Design review of a minibinder against a Mesorhizobium DUF4304 protein

The target was a DUF4304 domain-containing protein from an unclassified Mesorhizobium, possibly a single domain of it. Its site combined basic side chains with exposed aromatic and methionine surfaces, spread over strands, loops and helices.

Target sequence: MSMDKKELTYLLNDELSRYGFRKKSTTWYRDLQESLQVVDLQKSNFSNLFYANICCVPGGMSVDGLPTPKENKCPIRIRLDSAFPKNKIEIQKALDLDSKEITDDDRATMISIFLRELILPFLENLKDLKNIKHSIESGLLDNGMVYVSAKKFLGISI

Starting minibinder, 66 residues: NDDDDDDALADYILSPENAAKFPNPEEYLAFLIREYRKHLADVTIAEQIMFAIRTVADEVYNAAQQ

The predicted pose of the binder on its target:
Amino acid sequence: MSMDKKELTYLLNDELSRYGFRKKSTTWYRDLQESLQVVDLQKSNFSNLFYANICCVPGGMSVDGLPTPKENKCPIRIRLDSAFPKNKIEIQKALDLDSKEITDDDRATMISIFLRELILPFLENLKDLKNIKHSIESGLLDNGMVYVSAKKFLGISI
Amino acid sequence: NDDDDDDALADYILSPENAAKFPNPEEYLAFLIREYRKHLADVTIAEQIMFAIRTVADEVYNAAQQ
Repeated sequence: MSMDKKELTYLLNDELSRYGFRKKSTTWYRDLQESLQVVDLQKSNFSNLFYANICCVPGGMSVDGLPTPKENKCPIRIRLDSAFPKNKIEIQKALDLDSKEITDDDRATMISIFLRELILPFLENLKDLKNIKHSIESGLLDNGMVYVSAKKFLGISI
Repeated sequence: NDDDDDDALADYILSPENAAKFPNPEEYLAFLIREYRKHLADVTIAEQIMFAIRTVADEVYNAAQQ
């Protein structure tokens, strides 16, 4: 017996909803006004490996005129395991639903820990325009993607 | 010269439907690299494809370590 996508989604939703996120399919949104925060669960096209993506839209920017834009249209995007390279193996193991290296109970525990200790604290660095700008300038997002339009919006030299 | 087509093109390149045409992540990665090189002048398309390249490249590397 193994955890499937539905159970994985439930685990993320159980925790993220407590912190004000609302789910749309496998994407979670929290609007802090100066930052639209996005957590996305992305399945590999080739296996039951999943990725957790952390995304943000600086307040005042528009993405397709939508209040809940798709994850891949967000001007700031970083994979969780790219944001925390020291934890890459553990993150990938927890999100690999084909892996038999851990039990489903251990997987659920690991995912809960990553949400509380990695994802949610990382999102605090993106909570408003000042913190988003600082995070880009300090290199926190260097392993992710930051559109030129977001840098221009925030007054960051190109 | 139609700006709306840029978003549709990136959406197609990166779609699960298009990825499913490839038998493995190595061939999809090769395709993404070719598409990246075609679109270097369009910074937004290039950045979207590069984000996907990084993800698929990791997947190829991890498969080789099994």

All structures and binding effects described here were computed predictions, not measurements.

At the start, the binder's fourth helix lay against target Y51, R77 to R79, M145 and Y147. Its first helix approached target D64 and K73, and its middle helices touched target N45 and F46. Each variant was made from the best design so far and compared with it.

1. Binder mutations D11→E and E59→I came out far behind the starting design in the prediction. D11, in the first helix, had formed a salt bridge with target K73, and E59, in the fourth, a hydrogen bond with target S44. The variant could not be placed reliably, so either the longer acid or the loss of a polar group might have been responsible.

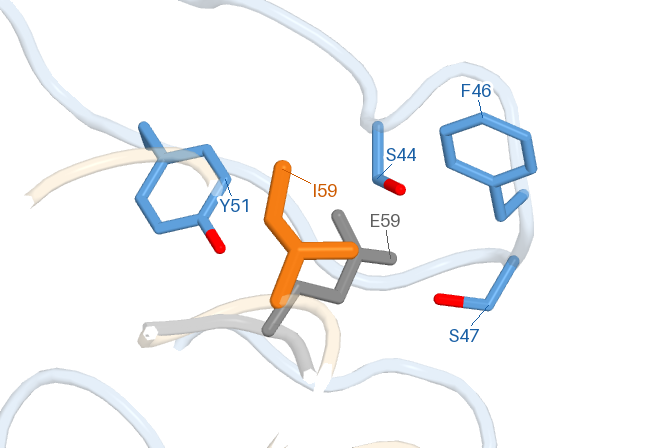
Binder E59→I near target S44, F46, S47 and Y51, with the old side chain gray, the new one orange and target residues blue. These views use one predicted model apiece and draw its polar contacts as dashes; the description keeps to bonds found in a majority of the models.

2. N62→R, near the end of the binder's fourth helix, came out ahead in the prediction and was kept. Asparagine had hydrogen-bonded to target Q92. Arginine preserved that bond and also rested against target L49 and Q92, probably because its long stem offered packing surface while its tip remained a hydrogen-bond donor.

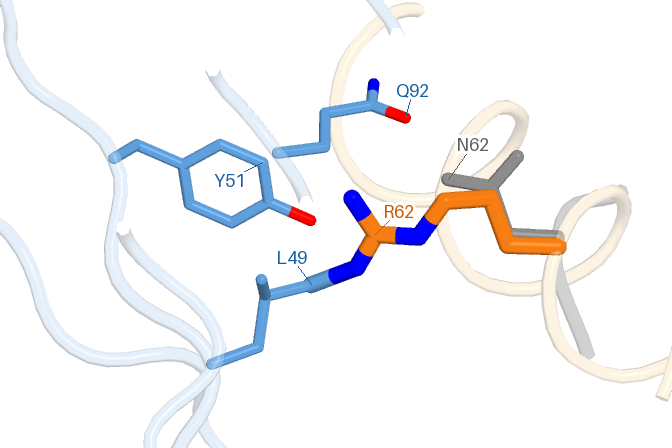
Binder N62→R with target L49, Y51 and Q92.

3. The prediction put P25→E with T55→W far behind. Binder P25, in the third helix, had lain against target F46, while T55, in the fourth, touched target Y51 and R79 and hydrogen-bonded to the latter. No dependable pose emerged. Tryptophan may have been too bulky, or glutamate a poor partner for an aromatic ring.

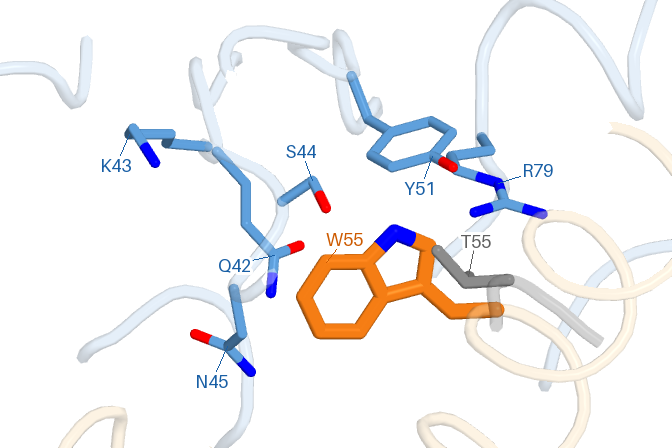
Binder T55→W among target S44, N45, Y51 and R79.

4. With D7→S and R54→Q, the binder came out ahead in the prediction, and both were carried forward. In the first helix, D7 had sat near the like charge of target D64, whereas serine made side-chain and backbone hydrogen bonds to target K73. In the fourth, position 54 traded a bond to the backbone of target G144 for a backbone hydrogen bond with target R79. Binder V43 and E47 gained contacts with target V148, and binder D11 with target N72, while binder T44 and Q48 loosened their hold on target Y147. Relief of charge repulsion plausibly helped, but neither mutation was tested alone.

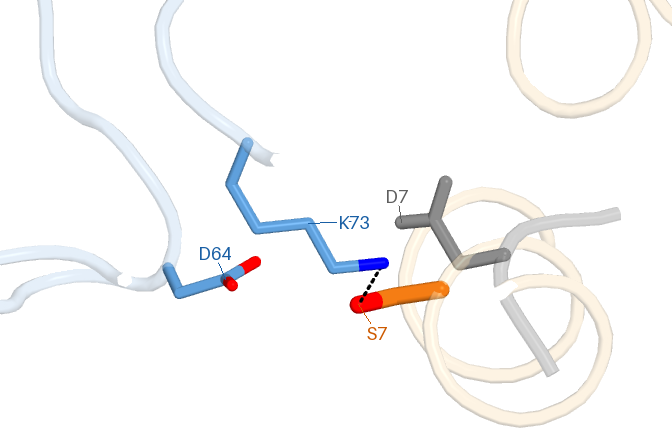
Binder D7→S beside target D64 and K73.

5. N24→H together with F51→V fell behind in the prediction. Binder loop position 24 only grazed target F46 with either residue. F51, in the fourth helix, had packed against target N53, R77, I78 and M145, but valine reached only R77 and M145, and binder E47 also lost touch with M145. An underfilled patch seemed the likelier cause.

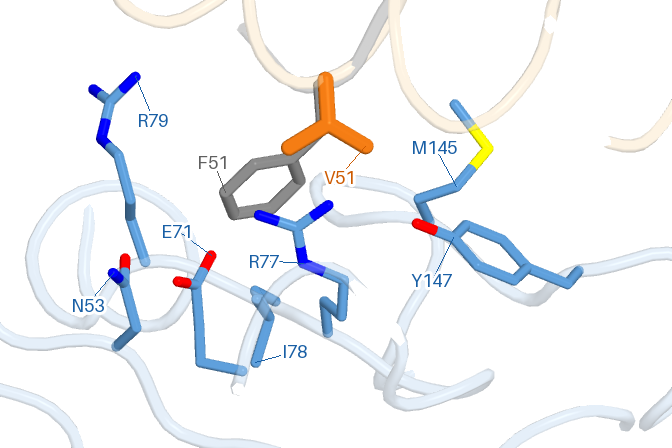
Binder F51→V facing target N53, R77, I78 and M145.

6. The fourth-helix pair I45→L and Y61→E came out behind in the prediction. Neither binder position held a lasting target contact before or after. Elsewhere, binder V43 and E47 lost contacts with target V148, while T44 and Q48 regained theirs with target Y147. This suggested an indirect shift in how the helix sat.

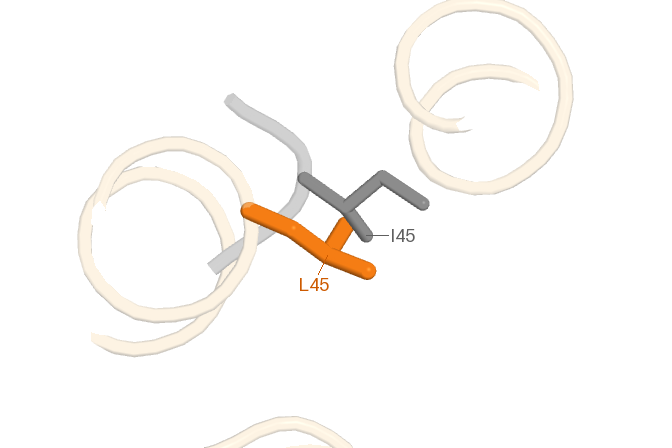
Binder I45→L, with no target residue close enough to be drawn.

7. On its own, Q48→I left the binder far behind in the prediction. This fourth-helix glutamine had hydrogen-bonded to target N72 and K73 and packed against K73 and Y147. Isoleucine merely brushed target N72, R77 and Y147, and binder S7, E47 and E59 each lost a contact. A branched, nonpolar side chain apparently lacked the reach and polarity that suited this spot.

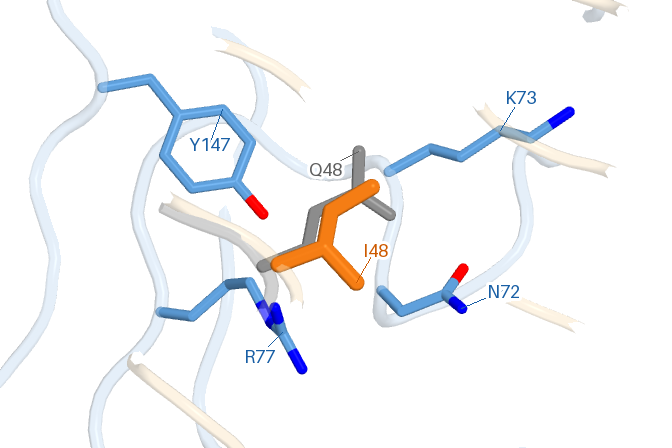
Binder Q48→I with target N72, K73, R77 and Y147.

8. Combining Q54→M and V56→G in the fourth helix gave a variant far behind in the prediction. Binder Q54 had made a backbone hydrogen bond with target R79, whereas V56 had no regular target partner. The new pose was too uncertain to interpret. Glycine tends to destabilize helices and may have weakened this one, though this pair alone could not show that.

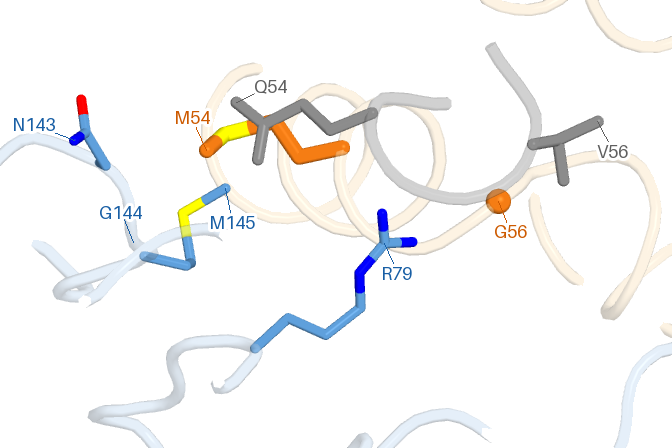
Binder Q54→M and V56→G, shown with target R79, N143, G144 and M145.

9. A30→Q with Q54→M came out ahead in the prediction and became the best design so far. Binder position 30, in the third helix, made no lasting target contact either way. Methionine kept the backbone bond with target R79 and added packing against target G144 and M145, while binder E59 moved a hydrogen bond from target S47 to Y51. The flexible, nonpolar side chain was the more plausible contributor, although it was not isolated. The result also pointed to glycine as the problem in variant 8.

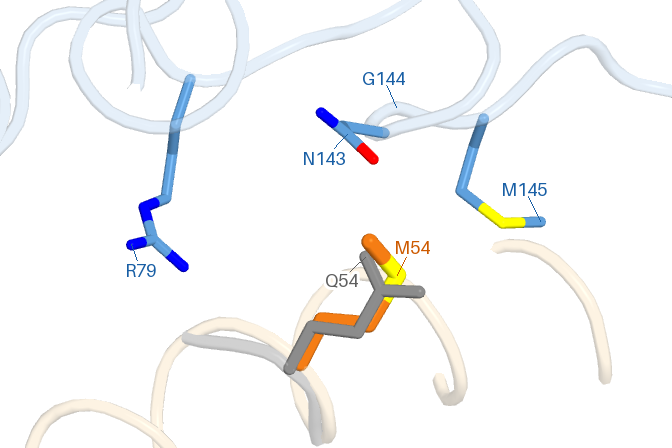
Binder Q54→M beside target R79, N143, G144 and M145.

10. D5→E and L14→I, both in the binder's first helix, came out about level in the prediction and were not kept. Neither acid at position 5 engaged the target steadily. L14 had skimmed target N45 and N72, and isoleucine settled against N72, but binder E59 lost its packing on target L49.

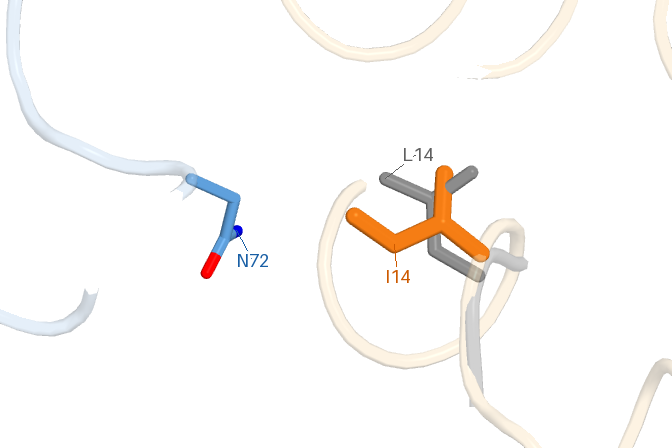
Binder L14→I next to target N72.

11. Pairing D5→E with M50→Q left the prediction essentially unchanged. Binder position 5 again had no stable partner. At position 50, in the fourth helix, glutamine lay against target M145 as methionine had, suggesting that a side chain of similar length could serve despite a polar tip.

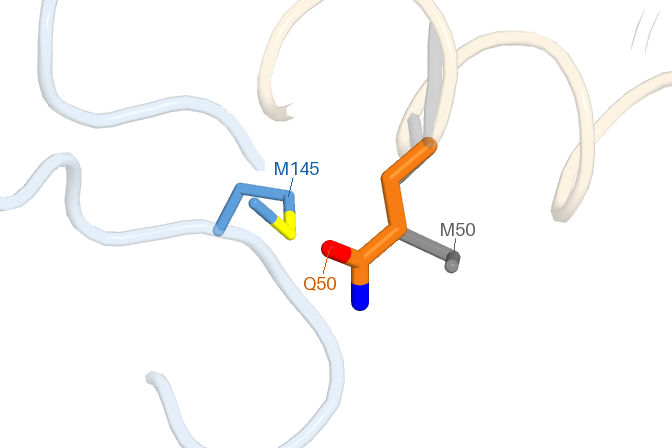
Binder M50→Q next to target M145.

12. The single mutation T44→E came out behind in the prediction. This fourth-helix threonine had no persistent contact, while glutamate packed against target Y147 and hydrogen-bonded to target S149. Binder Q48 also gained a bond to Y147. However, binder V43 lost its packing on target V148, E47 its bond to that residue's backbone, and D11 its bond to target N72. The new contacts seemed to displace a more favorable arrangement, much as in variant 6.

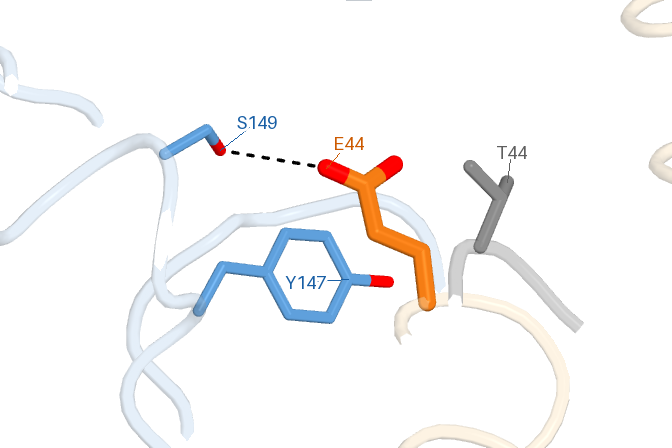
Binder T44→E with target Y147 and S149.

13. D11→K plus E47→F landed far behind in the prediction. Binder D11 had formed salt bridges with target K70 and K73 and a hydrogen bond with N72. Binder E47 had lain along target M145, Y147 and V148, bonding to the V148 backbone. No trustworthy pose remained. Lysine would be expected to repel the target lysines, and a phenyl ring could not replace the hydrogen bond, so either might have done the damage.

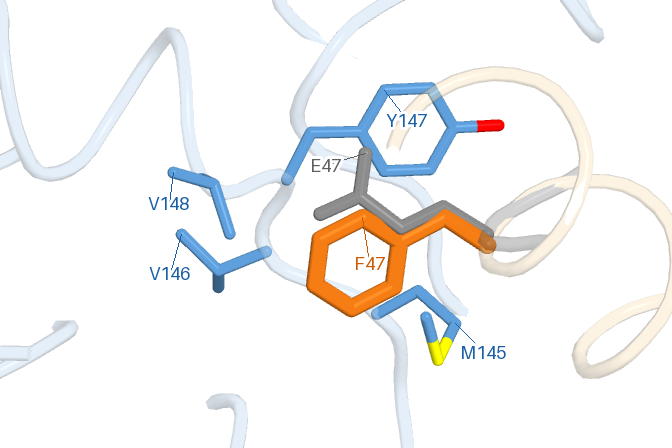
Binder E47→F, laid onto the earlier design's pose, with target M145, V146, Y147 and V148.

14. Tried alone, I45→L finished level with the best design so far in the prediction. Neither residue engaged the target steadily. Binder S7 gained a hydrogen bond to target D64, while D11 lost its bond to target N72 and Q48 its bonds to target N72 and K73, so those bonds did not appear indispensable. Y61→E became the likelier liability in variant 6, although the background had since changed.

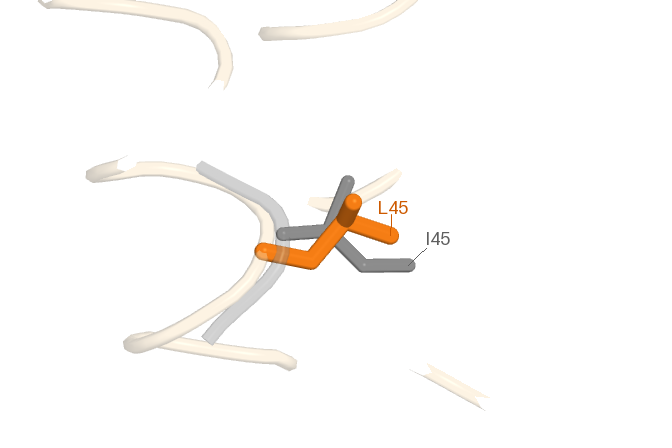
Binder I45→L, without any target residue near enough to show.

15. The prediction for L40→A with M50→Q came out about even. Binder loop position 40 had no lasting target contact with either side chain, and glutamine at 50 maintained the packing against target M145. Binder E59 lost its hydrogen bond to target Y51 at no evident cost.

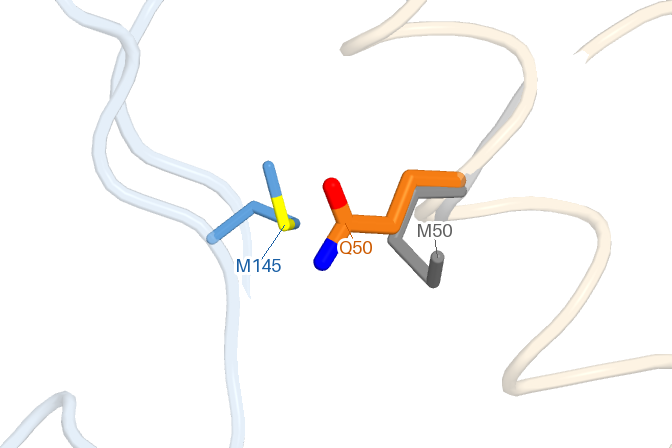
Binder M50→Q shown with target M145.

16. M50→Q by itself came out neither ahead nor behind in the prediction, and methionine stayed. Both side chains packed against target M145. This supported the view that the exchange had also been neutral in variants 11 and 15, and had not masked an effect of its partners.

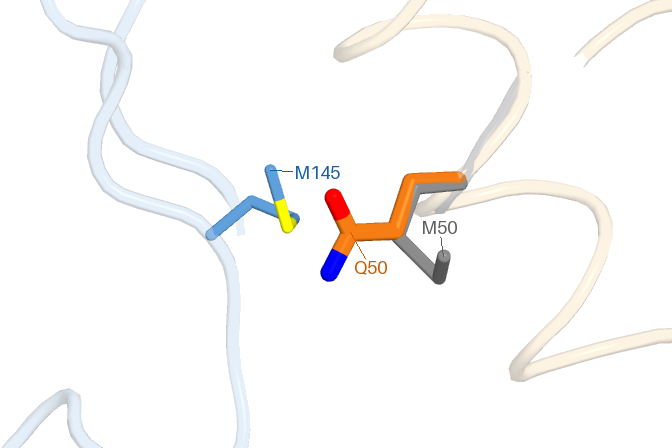
Binder M50→Q and the neighboring target M145.

17. The adjacent mutations E47→D and Q48→K came out far behind in the prediction. The shorter aspartate still touched target M145 but no longer reached Y147 or V148. Lysine bonded to the backbone of target N72, yet placed a positive charge beside target K73, which glutamine had hydrogen-bonded. Binder T55 gained a bond to target R79, but S7, D11 and V43 all lost contacts. Lost reach and charge repulsion were both plausible causes and could not be separated.

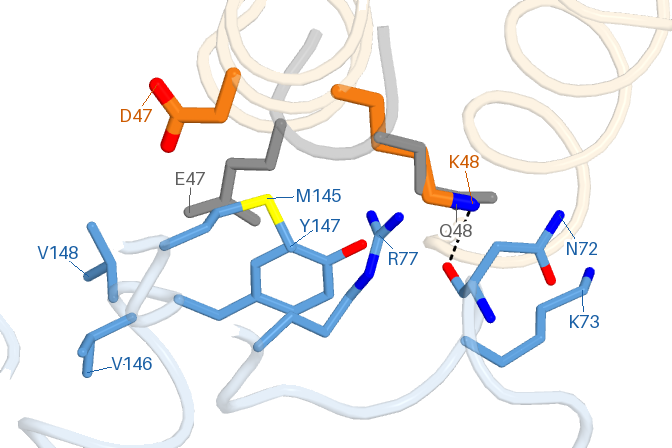
Binder E47→D and Q48→K among target N72, K73, M145, Y147 and V148.

18. L14→I alone came out about level in the prediction and was not adopted. Isoleucine again packed against target N72, where leucine had made only glancing contact with N45 and N72. As in variant 10, closer contact with this polar residue brought no predicted advantage.

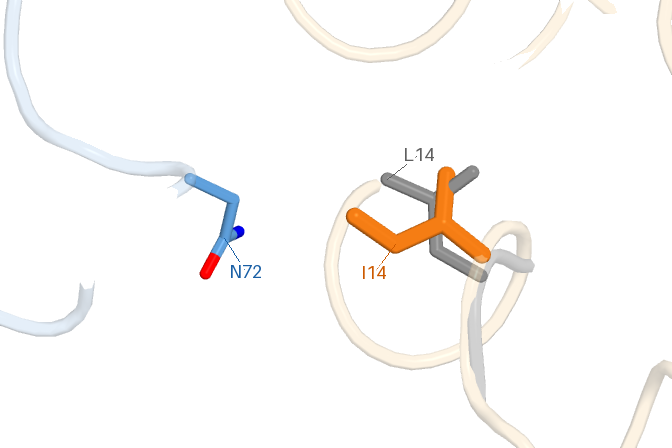
Binder L14→I shown with target N72.

The best design overall was variant 9, which carried D7→S, A30→Q, R54→M (by way of glutamine) and N62→R. It came out far ahead of the starting design in the prediction, with a confidently modelled interface.

Final sequence: NDDDDDSALADYILSPENAAKFPNPEEYLQFLIREYRKHLADVTIAEQIMFAIMTVADEVYRAAQQ

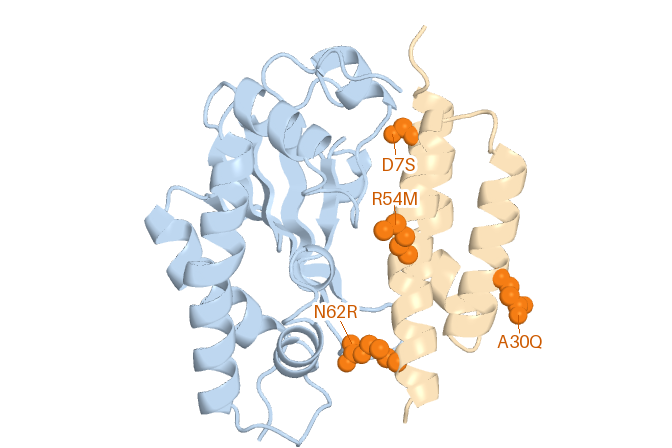
The whole final complex, with the target pale blue, the binder pale orange and side chains that differ from the start as orange spheres.

The predictions favored an interface carried mainly by the binder's fourth helix. The clearest single requirement was a neutral, polar glutamine at 48, beside target N72, K73 and Y147, and the clearest single gain was arginine at 62, against target L49 and Q92. Paired mutations suggested glutamate at 47 to reach the backbone of target V148, a large aromatic at 51 over target R77, I78 and M145, and methionine at 54 beside target G144 and M145. The best design also retained a small threonine at 55, a polar glutamate at 59, and D58, never varied, which paired with target R79 and K88. In the first helix, the predictions favored a small neutral residue at 7 near target D64 and aspartate at 11 facing target K70 and K73. Binder P25 and Y28 covered target F46.

Binder positions 5, 14, 40, 45 and 50 tolerated the substitutions tried, without predicted benefit. The predictions disfavored isoleucine at 48 and glutamate at 44, even though the latter made new contacts. Less certainly, because the mutations came in pairs, they argued against positive charges facing target K70 and K73, a shorter or aromatic residue at 47, a small one at 51, a bulky one at 55, glycine at 56 and glutamate at 61.